Interviewer: What chemical problem does this site pose?

Designer: The target is a helix-turn-helix transcriptional regulator from Hymenobacter. Its site mixes greasy helical surfaces with charged arginines and a loop rich in proline and glycine. An antibody Fv has to cover that nonpolar surface without stranding polar groups away from water. Every structure here is a model, and whether a replacement raises, lowers or preserves binding is computed, not measured.

Interviewer: The target sequence is: MSEPTPPTLAAQFAQRLLERDAPPPPPSQELEAVLDRIQAWLLPPGGTRDTRTHRRQARMLVALMQHPERSTEQLTAASGLEWRAGSRMSLVLFERGLTHRERRGRYFYHRLTRAAEDALLLVVAG

The starting Fv is: VH: QVQLQESGPGLVKPSQTLSLTCSFSGFSLSTILDGVGWIRQPSGKGLEWLAHIDYDDEKRYNPSLKSRLTISKDTSKNQVSLKITSVTAADTAVYFCAHIHNLFLSIVYWGQGTLVTVSS VL: DIQMTQSTSSLSASVGDRVTITCRASQSIDGELNWYQQKPGKAVKLLIYYADNLLSGVPSRFSGSGSGTDYTLTISSLQQEDFATYFCQQSYDLPLTFGQGTKLEIK

A model of the two together, with the target as the first chain:
């Protein structure tokens, strides 16, 4: 059994050219990188990344991407907000057309709108 | 490079319909977070939101003016129009079109404004 | 409708001063407040959205704060170009409504 042969000059040159011409890697699908892209997408044009509100909204959206339906309590937990603030944030997503919601007894259950699904797919795929 | 530009008649006689057009570039009303709206400012006075329209053709109107307002869009031309019927001297103002961020309802980019005078 | 009140309609200050402009909502708006700068002959500029989020390109001497019904815009060291009229606007509920403005004038 022999050691790997060092690449010839021709092989080294060919490898360098392949690396120069390679397309960029696809965007990361790690959760934090996905959250970064969603968060940036939520900002108004020229907005700064002051990040807690947008990150919490992004976490709610990811929770709905991971499961087609979530209660207000589940969305609040996913965002890390206390109940009042989480309820308000989920209402804002509904009022702005990112989610539908349905009352079942005293609880609301949420799902992404078709428009939000289409937009988020593009944002996540990068 | 978001740009918005208003065009309108400059002068309108009382009781007529005021028609305004906003031409914009650098964004499209085909995305869920983008909207276009109209704000006016009478001389030496404050700002009054009139209406806005989003990607889903949802229209929102200031209820104090709703019976006289019609907002519409032409997505293929990147244009939004506003009509105000039965104008009076009280409708004399600078009219701005603006990009409205749909999530925060912040009015991010404003046109330069166009003066409309209602006079005999 | 949510009424927005800027109690000071005009404010005189000198370059270098720290200036605070206040805005009160007729009900709690949970931080859903924006600040705008208007100069004669210029397009209106959004400075701050959601109470304290500074737009890119807005100088860091501008800051926003507040909660509930009471909000402030602060300019930490006033510059020549900051003399303008400043408006607050709530985005909590429709119709969108503005304060009447605070004109910041040179002393």
């Amino acid at each position: 059994m022999s050691e790997p042969t060092p690449p010839t000059l021709a092989a080294q040159f060919a490898q360098r050219l392949l690396e120069r011409d390679a397309p960029p890697p696809p965007p990361s699908q790690e959760l934090e990188a996905v959250l970064d892209r969603i968060q940036a997408w939520l900002l108004p044009p020229g907005g700064t990344r002051d990040t807690r509100t947008h990150r919490r909204q992004a976490r709610m959206l990811v929770a709905l991407m991971q499961h087609p339906e979530r209660s207000t309590e589940q969305l609040t937990a996913a965002s890390g907000l206390e109940w009042r603030a989480g309820s308000r944030m989920s209402l804002v997503l509904f009022e702005r057309g990112l989610t539908h919601r349905e009352r079942r007894g005293r609880y609301f259950y949420h799902r992404l709108t078709r428009a939000a699904e289409d937009a988020l797919l593009l944002v996540v795929a990068g | 490079q978001v740009q918005l530009q208003e065009s309108g008649p400059g002068l309108v006689k009382p009781s007529q319909t005021l028609s305004l057009t906003c031409s914009f570039s650098g964004f499209s009303l085909s995305t869920i977070l983008d909207g276009v709206g109209w704000i006016r400012q009478p001389s030496g006075k404050g700002l009054e939101w009139l209406a806005h329209i989003d990607y889903d053709d949802e229209k929102r109107y200031n209820p104090s003016l709703k019976s006289r307002l019609t907002i519409s869009k032409d997505t293929s031309k990147n244009q939004v129009s506003l009509k105000i019927t039965s104008v009076t001297a009280a409708d004399t103002a600078v009219y701005f079109c603006a990009h409205i961020h749909n999530l925060f309802l912040s009015i991010v980019y404003w046109g330069q404004g166009t003066l409309v005078t209602v006079s005999s | 409708d949510i009424q927005m009140t800027q109690s000071t309609s005009s404010l005189s200050a000198s370059v270098g001063d720290r200036v605070t402009i206040t805005c009160r909502a007729s009900q709690s708006i949970d931080g859903e407040l924006n600040w705008y700068q208007q100069k004669p002959g210029k397009a209106v500029k959004l400075l701050i959205y959601y109470a304290d989020n500074l737009l890119s390109g807005v100088p860091s001497r501008f800051s926003g704060s507040g909660s509930g019904t009471d909000y402030t815009l602060t300019i930490s060291s006033l510059q020549q170009e900051d003399f303008a009229t400043y408006f607050c606007q709530q985005s909590y509920d429709l119709p969108l409504t503005f304060g009447q403005g605070t004109k910041l004038e040179i002393k």

Designer: H: marks heavy-chain residues and L: light-chain residues, while target residues have no prefix. Numbering runs sequentially along each chain. Each design is compared with the baseline, the best design so far.

Interviewer: Does H:T31→N make a better or a worse binder?

Designer: A far better one, by prediction, and it becomes the baseline. Neither threonine nor asparagine at this CDR-H1 position keeps steady contact with the target. Elsewhere, H:L103 gains contact with Q57, and L:Y49 loses a hydrogen bond to the T48 backbone. Those shifts do not explain so large a gain.

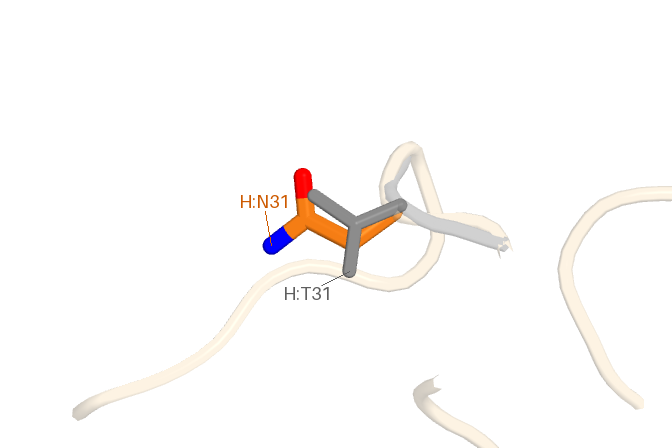
H:T31→N, with the old side chain gray and the new one orange; target residues, blue in close-ups, are too distant to appear here. Throughout, dashed lines are the polar contacts of just the one model drawn; the text goes by what most predictions agree on, which may be fewer bonds.

Interviewer: Does H:N102→L weaken or strengthen the grip?

Designer: It weakens the predicted grip, so asparagine stays. In CDR-H3, H:N102 hydrogen-bonds to R96 through its own backbone and also bonds to the backbone of R96. Leucine keeps the former link, but its side chain has no polar group to supply the latter, which probably accounts for the loss.

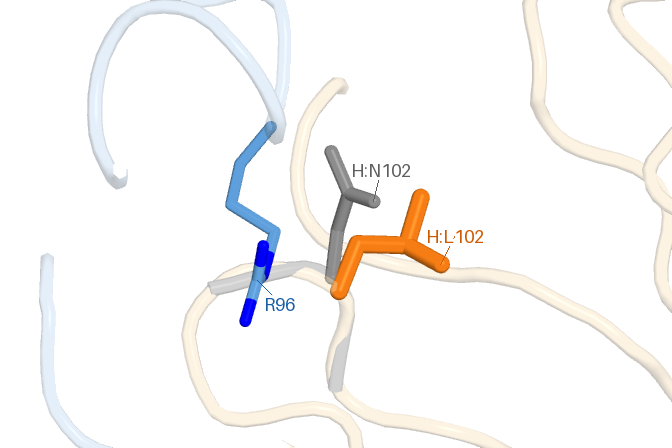
H:N102→L beside target R96.

Interviewer: Are H:Y109→W, L:Y49→L and L:N53→Y, taken together, neutral for binding?

Designer: No, they are predicted to be highly detrimental, and none is kept. In CDR-H3, tryptophan retains the tyrosine's contact with P45 and adds G46. In CDR-L2, L:N53 only grazes T48 and H54, whereas tyrosine rests against R49 and T51. Framework residue L:Y49 lies against P44 and H54, but leucine finds no steady partner. H:H101 also loses its hydrogen bond to the L43 backbone. The added contacts apparently fail to compensate, though no single replacement can be blamed.

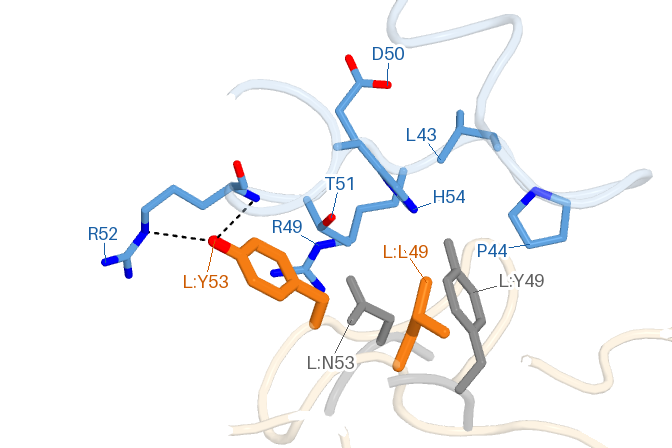
L:Y49→L and L:N53→Y, with target residues including P44, R49, T51 and H54.

Interviewer: How would you characterise the effect of H:S106→M?

Designer: Neutral: computed binding is about the same, and serine stays. Serine at this CDR-H3 position has no lasting contact, while methionine reaches P44. Nearby, H:L103 picks up L98 and H:F104 picks up L42. However, H:L33 leaves L42, H:H101 loses its bond to the L43 backbone, and the H:N102 backbone releases R96. The gains and losses may simply cancel.

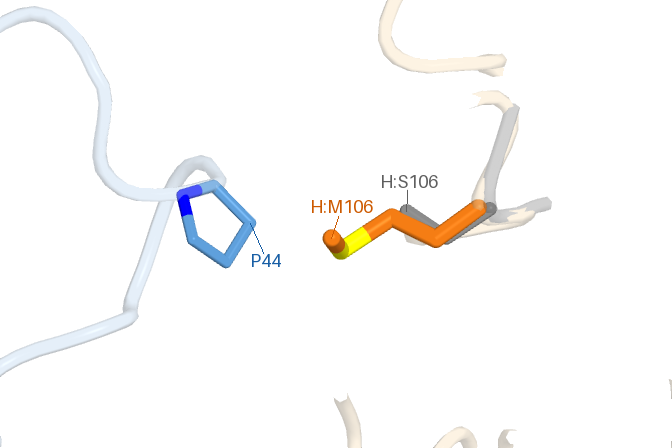
H:S106→M beside target P44.

Interviewer: Should L:L54→F go into an affinity-maturation round?

Designer: Yes, it is predicted to boost binding, and it joins the baseline. Leucine at this CDR-L2 position only brushes T48, and phenylalanine is similarly marginal against G47 and T48. The bond from H:H101 to the L43 backbone disappears here too, so losing it need not spoil a design. The contacts offer no clear reason for the improvement.

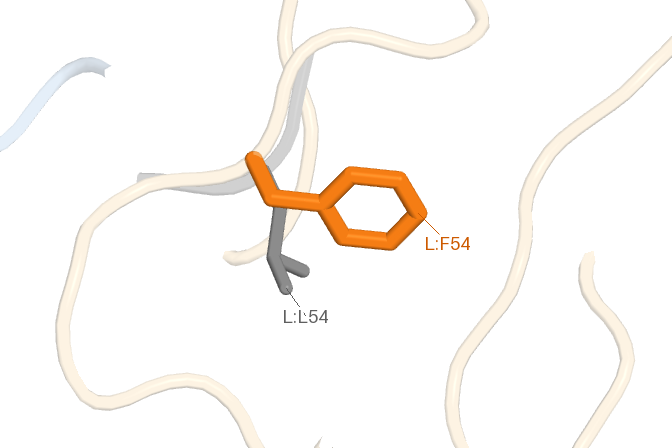
L:L54→F, with no target residue near enough to be drawn.

Interviewer: Does the H:Y109→F design retain less affinity than the baseline?

Designer: No, its expected affinity is about the same, and the baseline keeps tyrosine. Both rings sit against P45. Aromatic faces pair well with proline rings, so the ring probably does the useful work here, with little help from the hydroxyl.

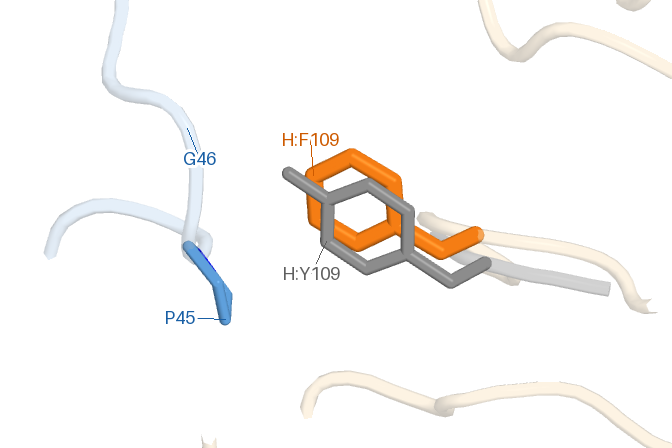
H:Y109→F with target P45 and G46.

Interviewer: Is the binder better or worse with L:N53→S?

Designer: Worse in the prediction, so asparagine remains. It just skims H54, while serine skims T48, T51 and H54. The larger changes are indirect: H:F104 loses Q57, and L:Y49 loses a hydrogen bond to H54. H:H101 gains packing and a hydrogen bond at L43, and H:L103 meets L42, seemingly without making up the difference. Asparagine may help position its neighbours.

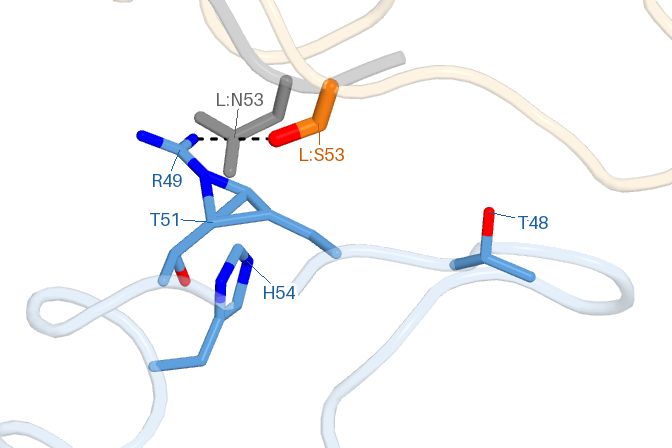
L:N53→S with target T48, R49, T51 and H54.

Interviewer: Do H:L103→V, L:E32→D and L:L55→Q together strengthen or weaken the grip?

Designer: They weaken the modelled grip greatly, and the baseline stands. Beforehand, H:L103 in CDR-H3 lies against R96 and bonds to it through its backbone, L:E32 in CDR-L1 forms a salt bridge with R88, and L:L55 in CDR-L2 grazes P44 and G47. The new design cannot be placed reliably on the target. Shorter side chains might fall short of R96 and R88, but the effects cannot be separated.

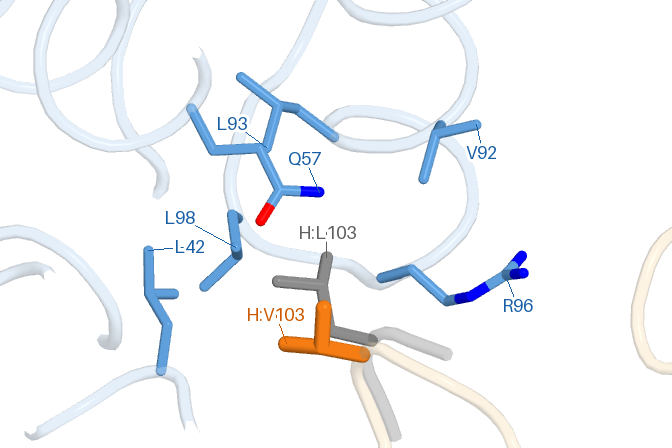
H:L103→V with target L42, Q57, V92, L93, R96 and L98.

Interviewer: Is L:D30→R a neutral change?

Designer: No, it is computed to be detrimental, so aspartate stays. Either residue at this CDR-L1 position makes only glancing contact with R88. Charge acts beyond touching distance, though, so turning a negative side chain positive beside an arginine plausibly exchanges attraction for repulsion.

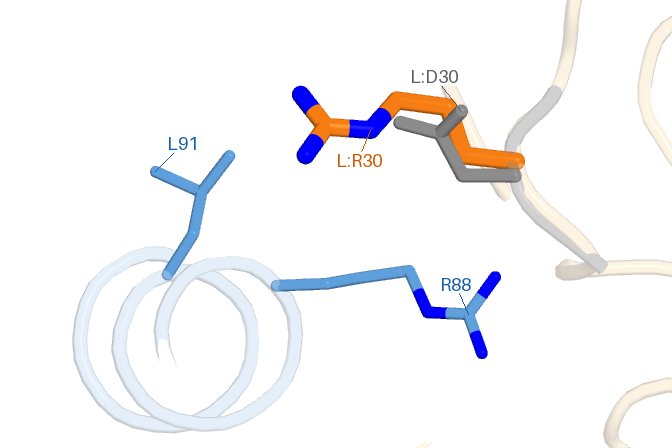
L:D30→R near target R88 and L91, with the old binder laid onto the new pose.

Interviewer: What is the effect of H:V108→S on binding?

Designer: Favourable: predicted binding improves, and serine enters the baseline. Both valine and serine touch P44 from CDR-H3, so the contacts leave the gain unexplained. A smaller, polar residue might suit the local loop shape or solvent exposure, but that is conjecture.

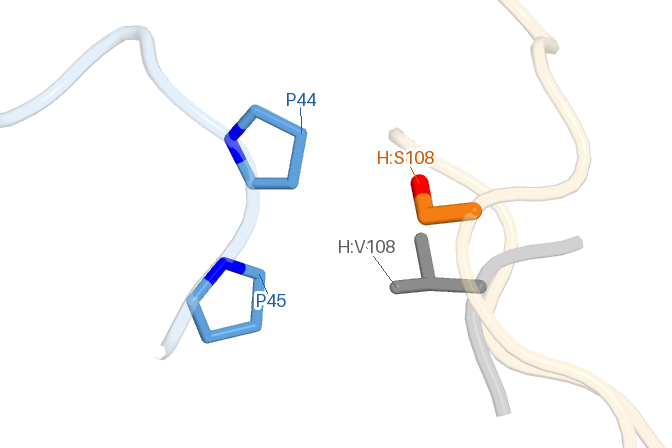
H:V108→S with target P44 and P45.

Interviewer: Does H:L103→P belong in a maturation round?

Designer: No, it is expected to undermine binding, and leucine stays. In this baseline, leucine nestles among M89, V92, L93, R96 and L98, a largely nonpolar patch. Proline has only a backbone hydrogen bond to R96. Elsewhere, H:I32 loses A119, L:D30 loses a salt bridge with R84, and L:Y92 loses its backbone bond to R88. New contacts join H:H101 to L43, H:F104 to T53 and L:E32 to R96, but they probably cannot replace a buried leucine.

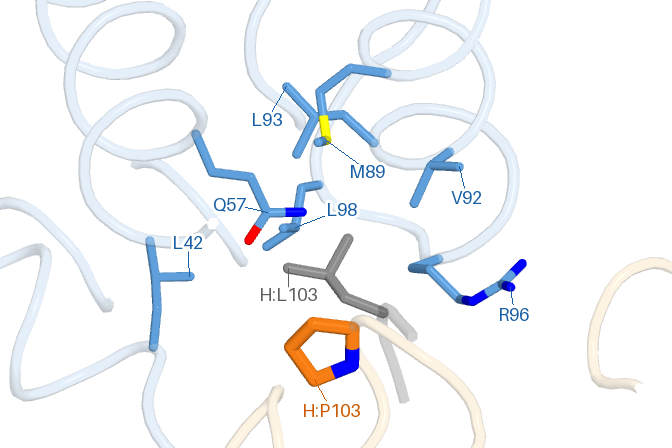
H:L103→P with target residues including M89, V92, L93, R96 and L98.

Interviewer: Does the H:I32→S design hold less affinity than the baseline?

Designer: Yes, far less by prediction, so it is dropped. From CDR-H1, isoleucine fits against W41, L98, A115, A116 and A119. With serine, there is no trustworthy model of the bound arrangement. A small hydroxyl-bearing side chain is presumably a poor match for that hydrophobic surface.

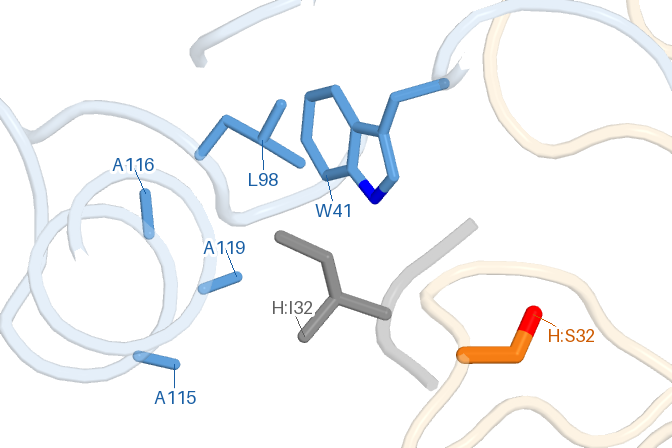
H:I32→S, laid onto the earlier design's pose, with target W41, L98, A115, A116 and A119.

Interviewer: Do L:E32→W, L:Y49→N and L:F54→G together make a better or a worse binder?

Designer: A better one, as modelled, and all three are carried forward. L:W32 trades the glutamate's salt bridge with R88 for packing across R88, M89 and V92. L:N49 keeps the hydrogen bond to H54 but leans on P44 instead of H54. L:F54 rests against R49 in this baseline, whereas glycine bonds to it backbone to backbone. In addition, H:R60 bonds to the E95 backbone, H:S108 meets P45 and L:Y50 meets H54, while H:V2 leaves P45. Broader helix coverage and a closer loop fit may both help, but the credit belongs to the set.

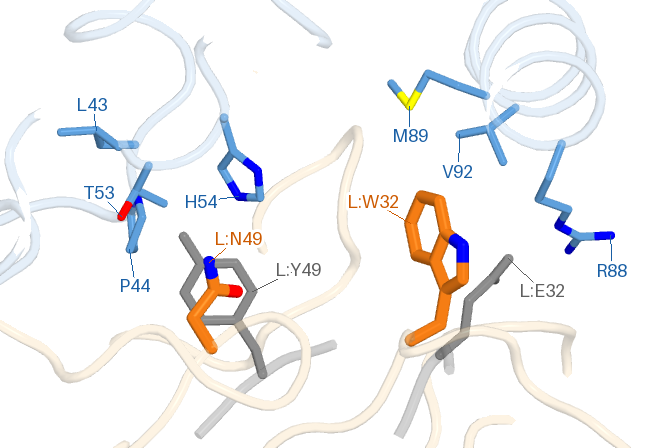
L:Y49→N and L:E32→W, with target residues including P44, H54, R88, M89 and V92.

Interviewer: Does combining H:F104→L, L:D30→W and L:S56→Q loosen or tighten the grip?

Designer: It loosens the predicted grip severely, and none is adopted. In the baseline, H:F104 in CDR-H3 contacts H54, Q57 and M89, and L:D30 forms a salt bridge with R84. L:S56 in CDR-L2 hydrogen-bonds along the backbone of G46, G47 and T48. The new design has no dependable placement. It removes a ring, a charge and a small hydroxyl together, and any of them could matter.

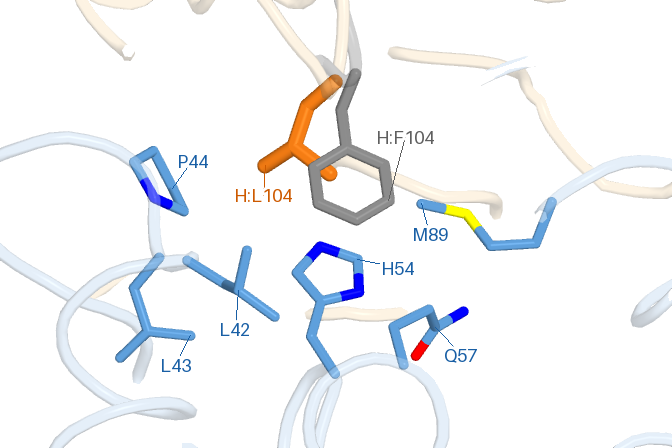
H:F104→L, laid onto the earlier design's pose, with target residues including H54, Q57 and M89.

Interviewer: Is L:S56→E neutral as far as binding goes?

Designer: Yes, it is predicted to be roughly neutral, and serine remains. Glutamate gives up the hydrogen bonds to the G46 and T48 backbone, keeps the backbone-to-backbone bond with G47, and lies against G47 and T48. The new packing may offset the lost bonds, whose net value is often modest where water competes.

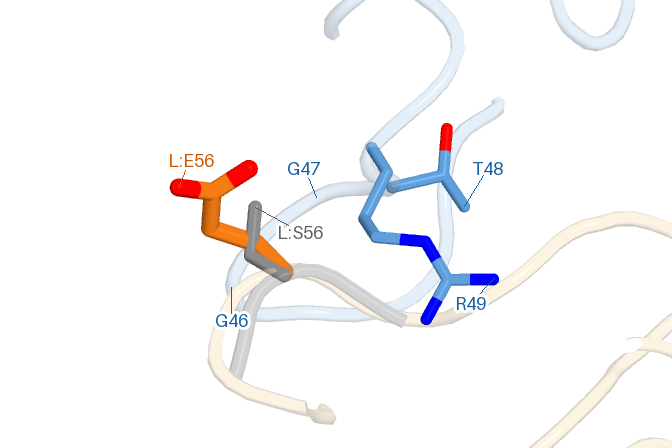
L:S56→E with target G46, G47, T48 and R49.

Interviewer: How would you characterise H:I32→A?

Designer: Strongly unfavourable: computed binding suffers badly, and isoleucine stays. Where isoleucine engages W41, L98, A115, A116 and A119, alanine merely brushes W41 and A119. H:L103 also loses L98. Since alanine and serine both fare so poorly, this position appears to need nonpolar bulk, more than a methyl group supplies.

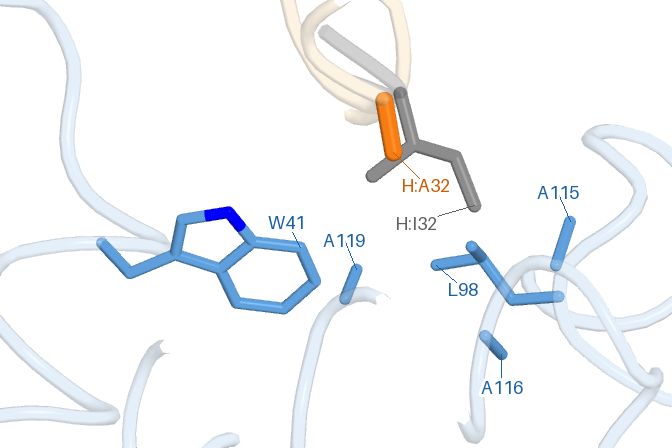
H:I32→A with target W41, L98, A115, A116 and A119.

Interviewer: Which design is best overall?

Designer: The one carrying H:T31→N, H:V108→S, L:E32→W, L:Y49→N and L:L54→G, the last by way of phenylalanine. It is predicted to bind far better than the start, with a confidently modelled interface.

Its sequence is: VH: QVQLQESGPGLVKPSQTLSLTCSFSGFSLSNILDGVGWIRQPSGKGLEWLAHIDYDDEKRYNPSLKSRLTISKDTSKNQVSLKITSVTAADTAVYFCAHIHNLFLSISYWGQGTLVTVSS VL: DIQMTQSTSSLSASVGDRVTITCRASQSIDGWLNWYQQKPGKAVKLLINYADNGLSGVPSRFSGSGSGTDYTLTISSLQQEDFATYFCQQSYDLPLTFGQGTKLEIK

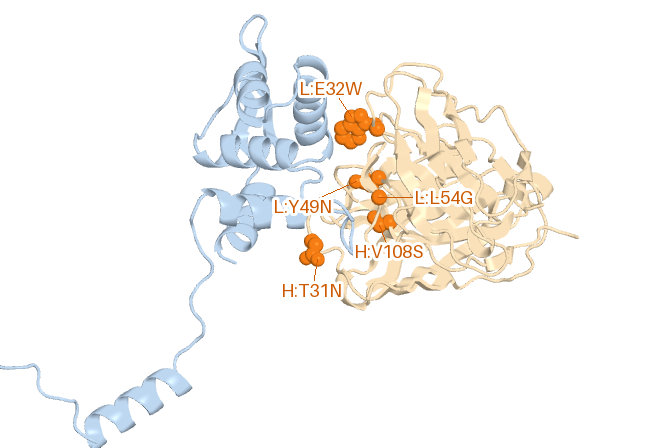
The final complex, with the target pale blue, the binder pale orange and side chains that differ from the start as orange spheres.

Interviewer: What does this target want from a binder?

Designer: The predictions favour substantial aliphatic side chains on its nonpolar patches: H:I32 against W41, A115 and their neighbours, and H:L103 against M89, L93 and L98. Around these, they favour asparagine at H:102 for the R96 backbone, a negative charge at L:30 near R84 and R88, and asparagine over serine at L:53. Either tyrosine or phenylalanine at H:109 serves against P45, and either serine or glutamate at L:56 against the loop around G47.

They also favour H:N31 and H:S108, for unclear reasons, and L:W32, L:N49 and L:G54 as a group. H:F104 spans H54, Q57 and M89, though no design isolates its value. The predictions argue against shrinking H:I32, putting proline at H:103, removing the amide at H:102 or bringing arginine to L:30.